Side-chain swaps at the interface of an antibody Fv with ModE

The target is the DNA-binding transcriptional regulator ModE from Bacillota, or possibly one domain of it: MTSNKLHPVLTVRFYNSEKCFGPGLARLLLCVNDLKSLRAAAASMEMAYSKAWRIVKQSEAALGFKLLLRTTGGRHGGGAVLTSEAKTLLEKYSAYVLKLEEDGQKLFEEMFNQ

The starting binder is an antibody Fv: VH: QVQLQESGPGLVKPSETLSLTCTVSGFDLFKSQLHWVRQAPGKGLEWLGVIHLVIAKRYNTPFTSRLTISVDTSKNQFSLKLSSVTAADTAVYYCARGKRGVLEHWGQGTLVTVSS VL: EIVLTQSPDFQSVTPKEKVTITCRASQSVKKFLHWYQQKPDQSPKLLIKHASTLVSGIPSRFSGSGSGTDFTLTINSLEAEDAATYYCQQNEKSPRTFGQGTKLEIK

Computed backbone of the complex, before any changes:
Amino acid sequence: MTSNKLHPVLTVRFYNSEKCFGPGLARLLLCVNDLKSLRAAAASMEMAYSKAWRIVKQSEAALGFKLLLRTTGGRHGGGAVLTSEAKTLLEKYSAYVLKLEEDGQKLFEEMFNQ
Amino acid sequence: QVQLQESGPGLVKPSETLSLTCTVSGFDLFKSQLHWVRQAPGKGLEWLGVIHLVIAKRYNTPFTSRLTISVDTSKNQFSLKLSSVTAADTAVYYCARGKRGVLEHWGQGTLVTVSS
Amino acid sequence: EIVLTQSPDFQSVTPKEKVTITCRASQSVKKFLHWYQQKPDQSPKLLIKHASTLVSGIPSRFSGSGSGTDFTLTINSLEAEDAATYYCQQNEKSPRTFGQGTKLEIK
């Protein structure tokens, strides 16, 4: 198998003066949306629950809005769902990344591959 | 090893919703573009849409009002729903994994016939 | 949307011959033109990406060339297993579009 030609890999993070949002948090939030639990979402990513909590709270403070809402009776003693703001942020982030990756690959091909 | 496999009913009645599932393995859903493409019998390939990062979607223009693509990360599945189908929607439906704008891996395809 | 027009629609070919298939785009797609092979009753398979880059595992008898609006897929010594329909596809502009296909049959 050909190992691969050189290609770009992009990592997109948003800051306002602190780290607000990036691919790790995006993945965590998508897992919460599926599992309705931050603890379960963190476990699915092999992430310590305390780290997941810290990342979410740090991002909420930096963004100025909540990403999660606690729900009653969630799995493993307290559930969570995404706020409408979190869903909107995820959708915009994903669309932004998709466009950057495609445009970035095209630019890379033009500049680096004949 | 990258694998994709389509599944769903082979027959759908007119005006109903066509629902298909693609089960995937061998790659990270969060790092791939997941596409649906169809091929009417004896015809060429028609791109339907893409989902990226499990949530960002783009649909081909004729389908924007009828098509929904979604992902279930816990099951390694992504799905297509096409509402209000007619005989014109009879086709083989393929799921495909795209990376950096090209469709590198394809499922085997599943035929869906729209008929009374 | 960008229309891709392939030529010919159909060609009956003899093994060992050189076969050339063309794809013309209604506006420039730069080099963001890709070729797929679809054998009877099978799914498409990517052959060439970005006009001329041969995909790993594809036989070297396949090659591609062109940029802008005019592209060519060449099979330099046709084998019987190459009987298939070939599609060009562009992703320079949304939406992605495919050519109508070129069917090769062995004679």

The site is mostly helical, comprising the ModE stretches P23 to D34 and L90 to E110, with loop residues near both termini. Initially, heavy-chain CDR-H1 and CDR-H2 cover a partly nonpolar surface around ModE L30, S94, V97 and L98, while the light chain meets the charged E102, K106, E109 and E110. Binder residues are marked heavy-chain or light-chain, and numbering runs sequentially along each chain rather than by an antibody scheme. All structures and outcomes here come from computation, not from measurement. Each round alters the current lead, initially the starting Fv, and is judged against it.

1. Heavy-chain V54->W replaces a CDR-H2 valine that has no consistent contact with the target. Predicted binding is improved, and the variant becomes the current lead. The tryptophan lies against ModE R27, L30 and C31, suggesting that its broad ring reaches a surface too distant for valine. The gain comes despite the loss of a salt bridge between light-chain R96 and ModE E102.

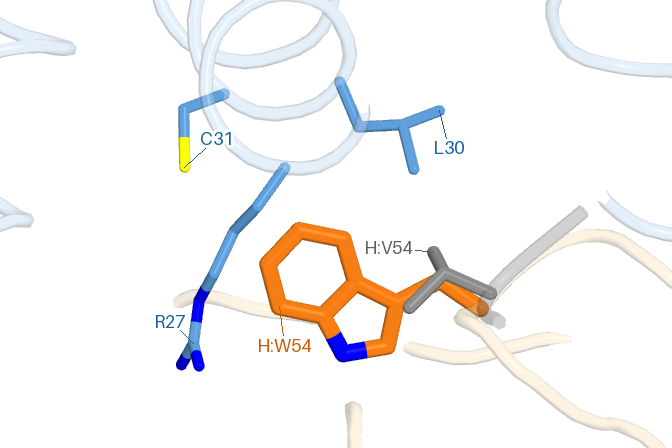
Heavy-chain V54->W, with the old side chain in gray, the new one in orange, and ModE R27, L30 and C31 in blue. Each close-up shows one of several predicted models, with close polar atoms joined by dashes; some don't hold up in repeat predictions, and the text doesn't count them.

2. Heavy-chain R100->Y in CDR-H3 is paired with light-chain K30->Y in CDR-L1. The arginine rests on ModE H7 and Q105, and the lysine forms a salt bridge with ModE E110. The pair underperforms severely in silico and is dropped. The complex cannot be modelled reliably, so no contacts explain the result. Removing positive charge near an acidic helix may contribute, but neither swap can be singled out.

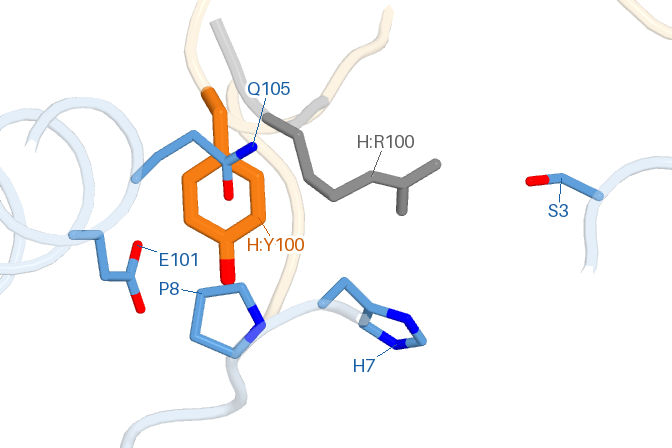
Heavy-chain R100->Y beside ModE H7, E101 and Q105.

3. Light-chain V55->S alters a CDR-L2 residue that makes no lasting contact with ModE. Predicted binding is essentially unchanged, and the valine stays. The serine only grazes ModE T2, probably too peripheral a contact to matter.

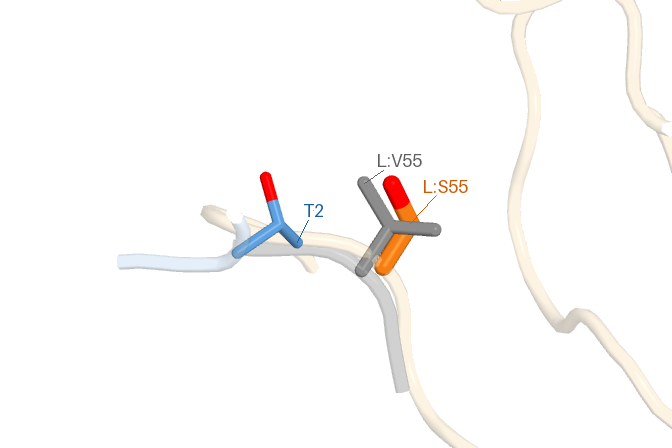
Light-chain V55->S near ModE T2.

4. Heavy-chain L53->M changes a CDR-H2 leucine that sits against ModE S94 and V97 in the current lead. Computed binding goes up, and the swap is carried forward. Methionine keeps those partners and also reaches ModE Y93. Its longer, unbranched side chain plausibly follows the helix surface more closely while remaining nonpolar.

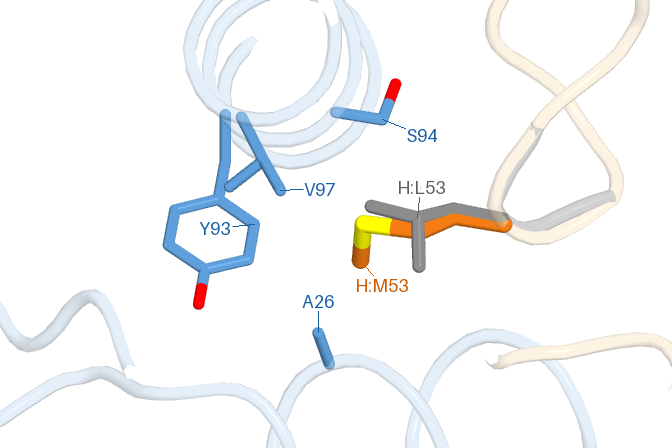
Heavy-chain L53->M among ModE A26, Y93, S94 and V97.

5. Heavy-chain L29->M makes the same substitution in CDR-H1, where the leucine does not engage the target. The variant performs about equally in silico and is not adopted. Methionine likewise stays off ModE. Elsewhere, light-chain R96 regains its salt bridge with ModE E102 and heavy-chain I55 leaves ModE E91, with no evident net effect.

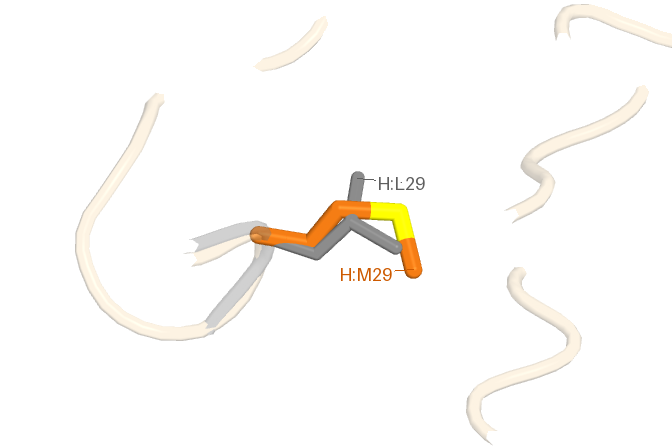
Heavy-chain L29->M, with no ModE residue near enough to draw.

6. Heavy-chain M53->F is combined with light-chain T53->E in CDR-L2. The methionine touches ModE Y93, S94 and V97, whereas the threonine has no regular partner. Predicted binding is sharply reduced, so the current lead stands. Phenylalanine meets ModE V97 and E101 but gives up Y93 and S94. The glutamate forms a salt bridge with ModE K5, yet lies close to the like-charged E109. Either a poorly fitting rigid ring or charge repulsion could be responsible.

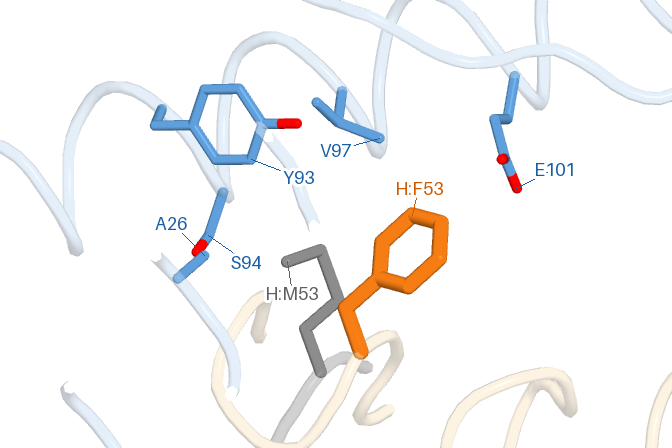
Heavy-chain M53->F with ModE Y93, S94, V97 and E101.

7. Heavy-chain L29->M, K31->D and H52->F are made together. Neither CDR-H1 residue holds a contact with the target, while the CDR-H2 histidine touches ModE L98 and hydrogen-bonds to E101. The combination outperforms the current lead in silico and replaces it. Phenylalanine trades the hydrogen bond for packing across ModE V97, L98 and E101, and light-chain E92 gains a salt bridge with ModE K106. Broader nonpolar coverage is a plausible cause, although the aspartate and methionine, still out of contact, could act indirectly.

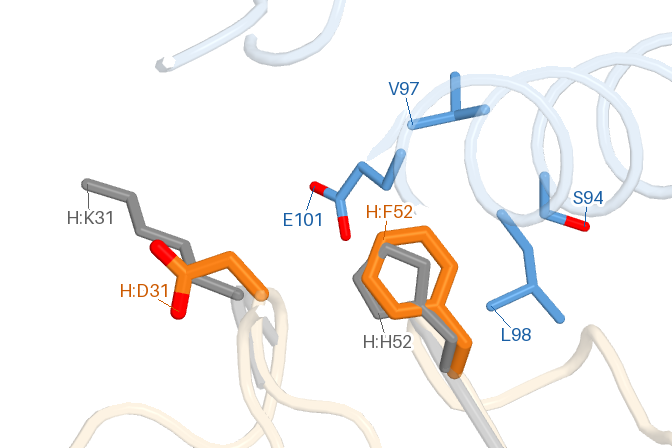
Heavy-chain H52->F and K31->D, shown with ModE S94, V97, L98 and E101.

8. Light-chain F32->D replaces a CDR-L1 ring that spans ModE K106, E109 and E110. The variant is expected to be a weaker binder and is set aside. Aspartate forms a salt bridge with ModE K106 but loses the glutamates, and light-chain K31 loses its hold on ModE E109. Long charged side chains offer aliphatic stems to pack against, and covering these seems worth more here than the new ion pair.

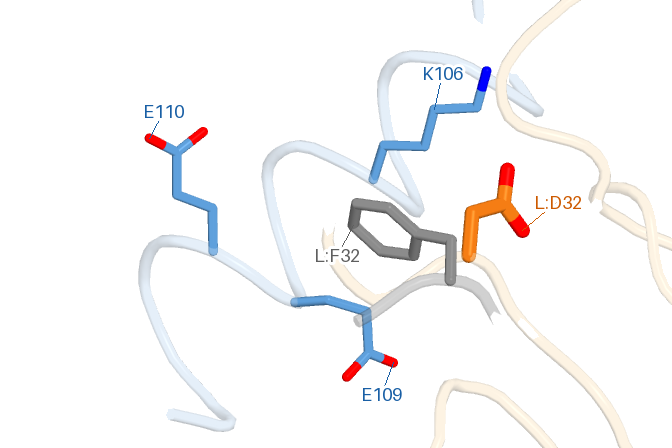
Light-chain F32->D against ModE K106, E109 and E110.

9. Heavy-chain F30->W and I55->K accompany light-chain K31->A. The CDR-H1 phenylalanine touches ModE R27, and the CDR-H2 isoleucine lies among ModE L30, L90, E91 and S94. The CDR-L1 lysine rests on ModE E109 and hydrogen-bonds to its backbone. Computed binding goes down steeply, and none of the swaps is kept. Tryptophan adds ModE A26 and L30, but the new lysine retains only L30 and the alanine disengages. The losses probably outweigh the added packing, though the swaps cannot be separated.

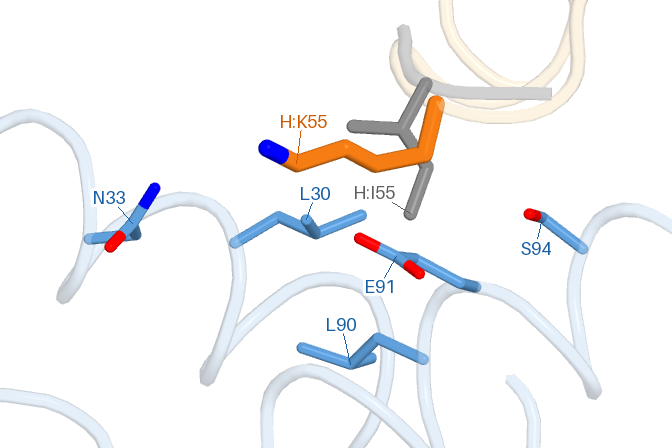
Heavy-chain I55->K among ModE L30, L90, E91 and S94.

10. Heavy-chain Q33->R in CDR-H1 comes with light-chain R96->Y in CDR-L3. The glutamine contacts ModE L98, and the outgoing arginine forms a salt bridge with ModE E102. Together they are predicted to diminish binding greatly, leaving the current lead in place. The incoming arginine keeps ModE L98 and pairs with E101, which heavy-chain F52 no longer touches. Tyrosine merely brushes ModE E102, and light-chain contacts with ModE E109 thin out. The new salt bridge apparently cannot offset these disruptions.

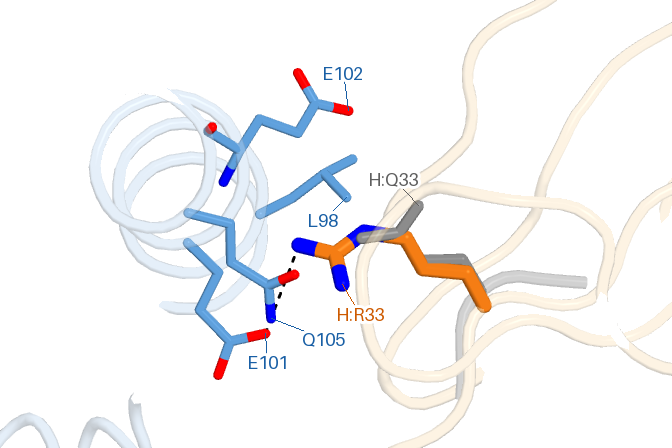
Heavy-chain Q33->R near ModE L98, E101, E102 and Q105.

11. Heavy-chain S32->N exchanges small polar residues at a CDR-H1 position with no stable target contact. Computed binding stays about level, and serine is retained. Asparagine finds no partner on ModE either, which probably accounts for the indifference.

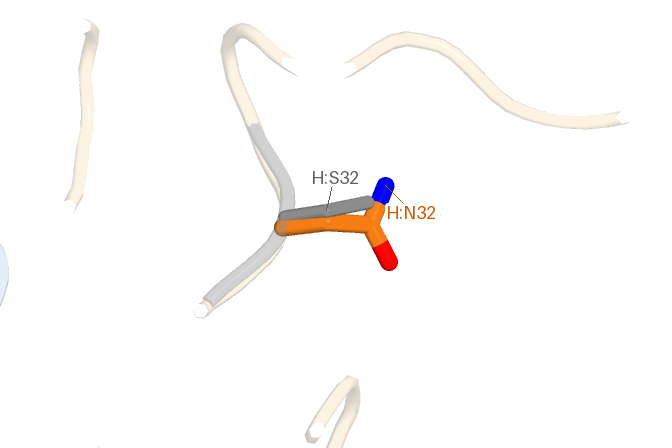
Heavy-chain S32->N, with no ModE residue within drawing distance.

12. Heavy-chain M53->G and I55->T are joined by light-chain S56->T in CDR-L2. The methionine covers ModE Y93, S94 and V97, the isoleucine covers L30, L90, E91 and S94, and the serine skims T2. This variant is expected to be a much weaker binder and is discarded. Glycine scarcely reaches ModE L30 and S94, heavy-chain T55 keeps only ModE L30, and light-chain T56 grazes ModE S3. Loss of nonpolar bulk from CDR-H2 is the likeliest explanation.

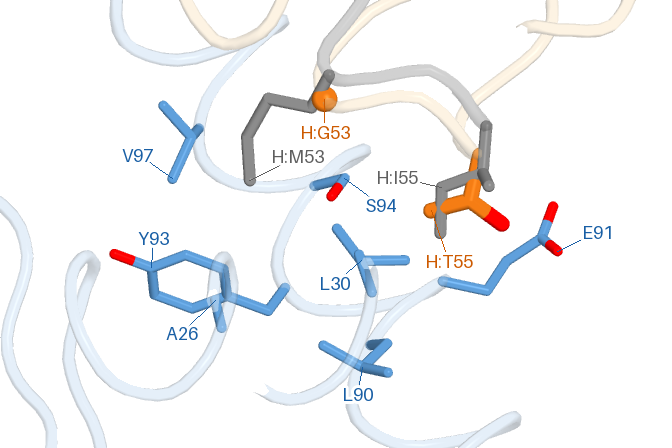
Heavy-chain I55->T and M53->G with ModE L30, L90, E91, Y93, S94 and V97.

13. Heavy-chain M53->K changes only the methionine lying on ModE Y93, S94 and V97. Predicted binding is greatly reduced, and methionine stays. Lysine makes no persistent contact, and light-chain K49 now sits near the like-charged ModE K5. Since lysine is also long and flexible, reach alone seems insufficient. Its charge is probably too costly to remove from water at this surface.

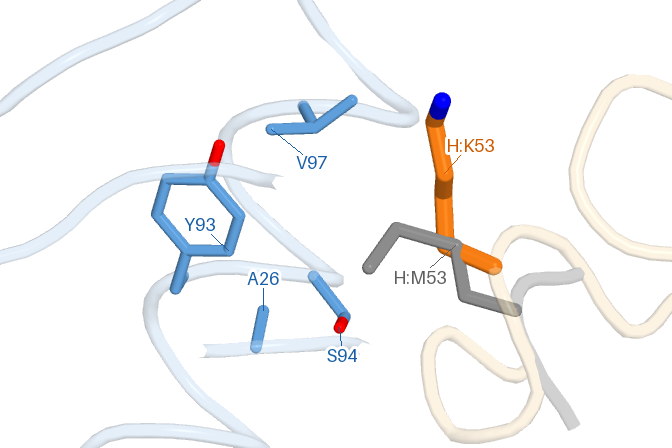
Heavy-chain M53->K beside ModE A26, Y93, S94 and V97.

14. Heavy-chain W54->D replaces the ring resting on ModE R27, L30 and C31. The swap underperforms in silico and is not kept. Aspartate touches only ModE L30 and forms no salt bridge with R27. As the comparison with valine also suggests, this position appears to reward a large packing surface.

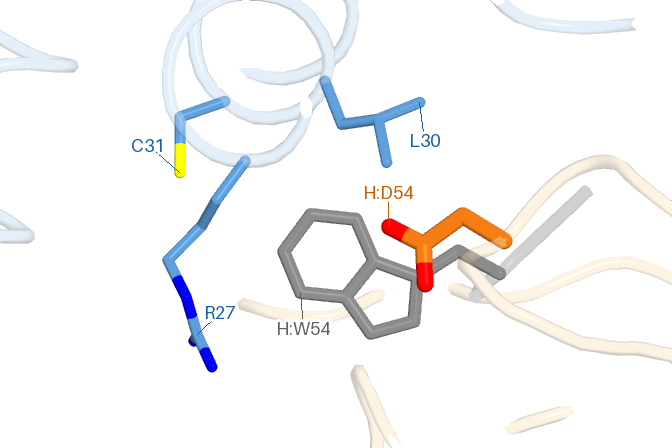
Heavy-chain W54->D beside ModE R27, L30 and C31.

15. Heavy-chain G98->T in CDR-H3 is paired with light-chain K31->I. The glycine has no settled target contact, while the lysine lies against ModE E109 and hydrogen-bonds to its backbone. The pair is predicted to boost binding, and both swaps enter the current lead. Isoleucine packs against ModE Q114 instead, and threonine remains out of contact. Heavy-chain R100 gains a hydrogen bond to ModE H7, while light-chain E92 loses its salt bridge with ModE K106. Threonine might stiffen CDR-H3, or the new packing might help, but neither effect is isolated.

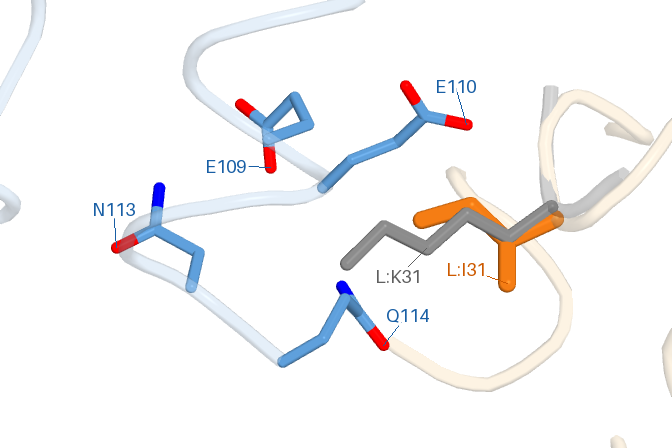
Light-chain K31->I with ModE E109, E110, N113 and Q114.

16. Heavy-chain Q33->R is now made alone, again replacing a glutamine that contacts ModE L98. Computed binding goes down, so glutamine remains. Arginine keeps ModE L98 and forms a salt bridge with E101, but heavy-chain F52 loses ModE E101, heavy-chain M53 loses ModE V97, and heavy-chain R100 loses its hydrogen bond to ModE H7. The larger side chain probably crowds neighbors that are already well placed.

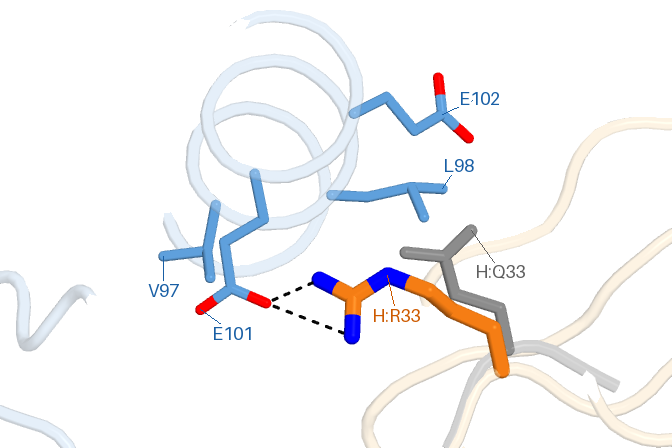
Heavy-chain Q33->R near ModE V97, L98, E101 and E102.

17. Heavy-chain F52->I is combined with light-chain I31->L. The phenylalanine spans ModE V97, L98 and E101, and the outgoing isoleucine touches ModE Q114. The variant underperforms by a wide margin in silico, and the current lead holds. Heavy-chain I52 reaches only ModE L98, and light-chain L31 has no steady partner. Both swaps preserve hydrophobicity, so size or shape likely matters at one or both positions.

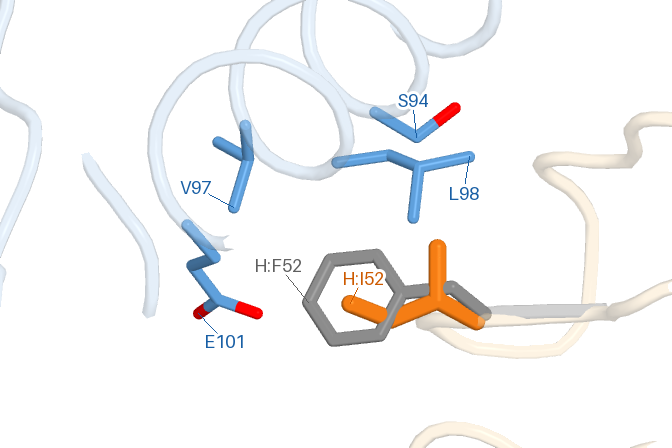
Heavy-chain F52->I with ModE S94, V97, L98 and E101.

The best design overall is the lead from round 15, which is expected to be a much stronger binder than the starting Fv. It carries heavy-chain L29->M, K31->D, H52->F, L53->M, V54->W and G98->T, together with light-chain K31->I.

Its sequence is: VH: QVQLQESGPGLVKPSETLSLTCTVSGFDMFDSQLHWVRQAPGKGLEWLGVIFMWIAKRYNTPFTSRLTISVDTSKNQFSLKLSSVTAADTAVYYCARTKRGVLEHWGQGTLVTVSS VL: EIVLTQSPDFQSVTPKEKVTITCRASQSVKIFLHWYQQKPDQSPKLLIKHASTLVSGIPSRFSGSGSGTDFTLTINSLEAEDAATYYCQQNEKSPRTFGQGTKLEIK

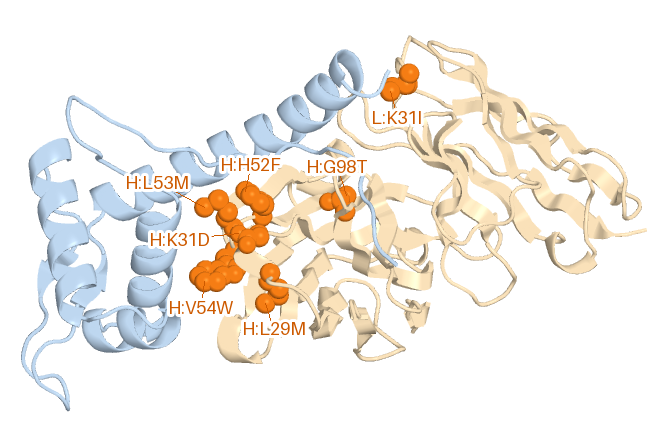
The whole final complex, with ModE in pale blue, the Fv in pale orange, and side chains that differ from the start as orange spheres.

Against this target, the predictions favor a bulky, nonpolar CDR-H2 spanning both helical stretches. Single swaps give the clearest support to a large aromatic at heavy-chain 54, over ModE R27, L30 and C31, and to a flexible, uncharged methionine at heavy-chain 53, over ModE Y93, S94 and V97. Combined swaps point less firmly to phenylalanine at heavy-chain 52, over ModE V97, L98 and E101, and to isoleucine at heavy-chain 55, against ModE L30 and L90.

The predictions also favor packing at the charged end of the site, with an aromatic at light-chain 32 across ModE K106, E109 and E110 and, tentatively, isoleucine at light-chain 31. The best design retains polar links from heavy-chain D28, R58 and R100 to ModE R27, E102 and H7, respectively, and from light-chain K30 to ModE E110, although none is tested alone. The changes to avoid, on these predictions, are shrinking the CDR-H2 side chains, introducing charge at heavy-chain 53 or 54, and gaining a salt bridge at the expense of packing, as with arginine at heavy-chain 33 or aspartate at light-chain 32.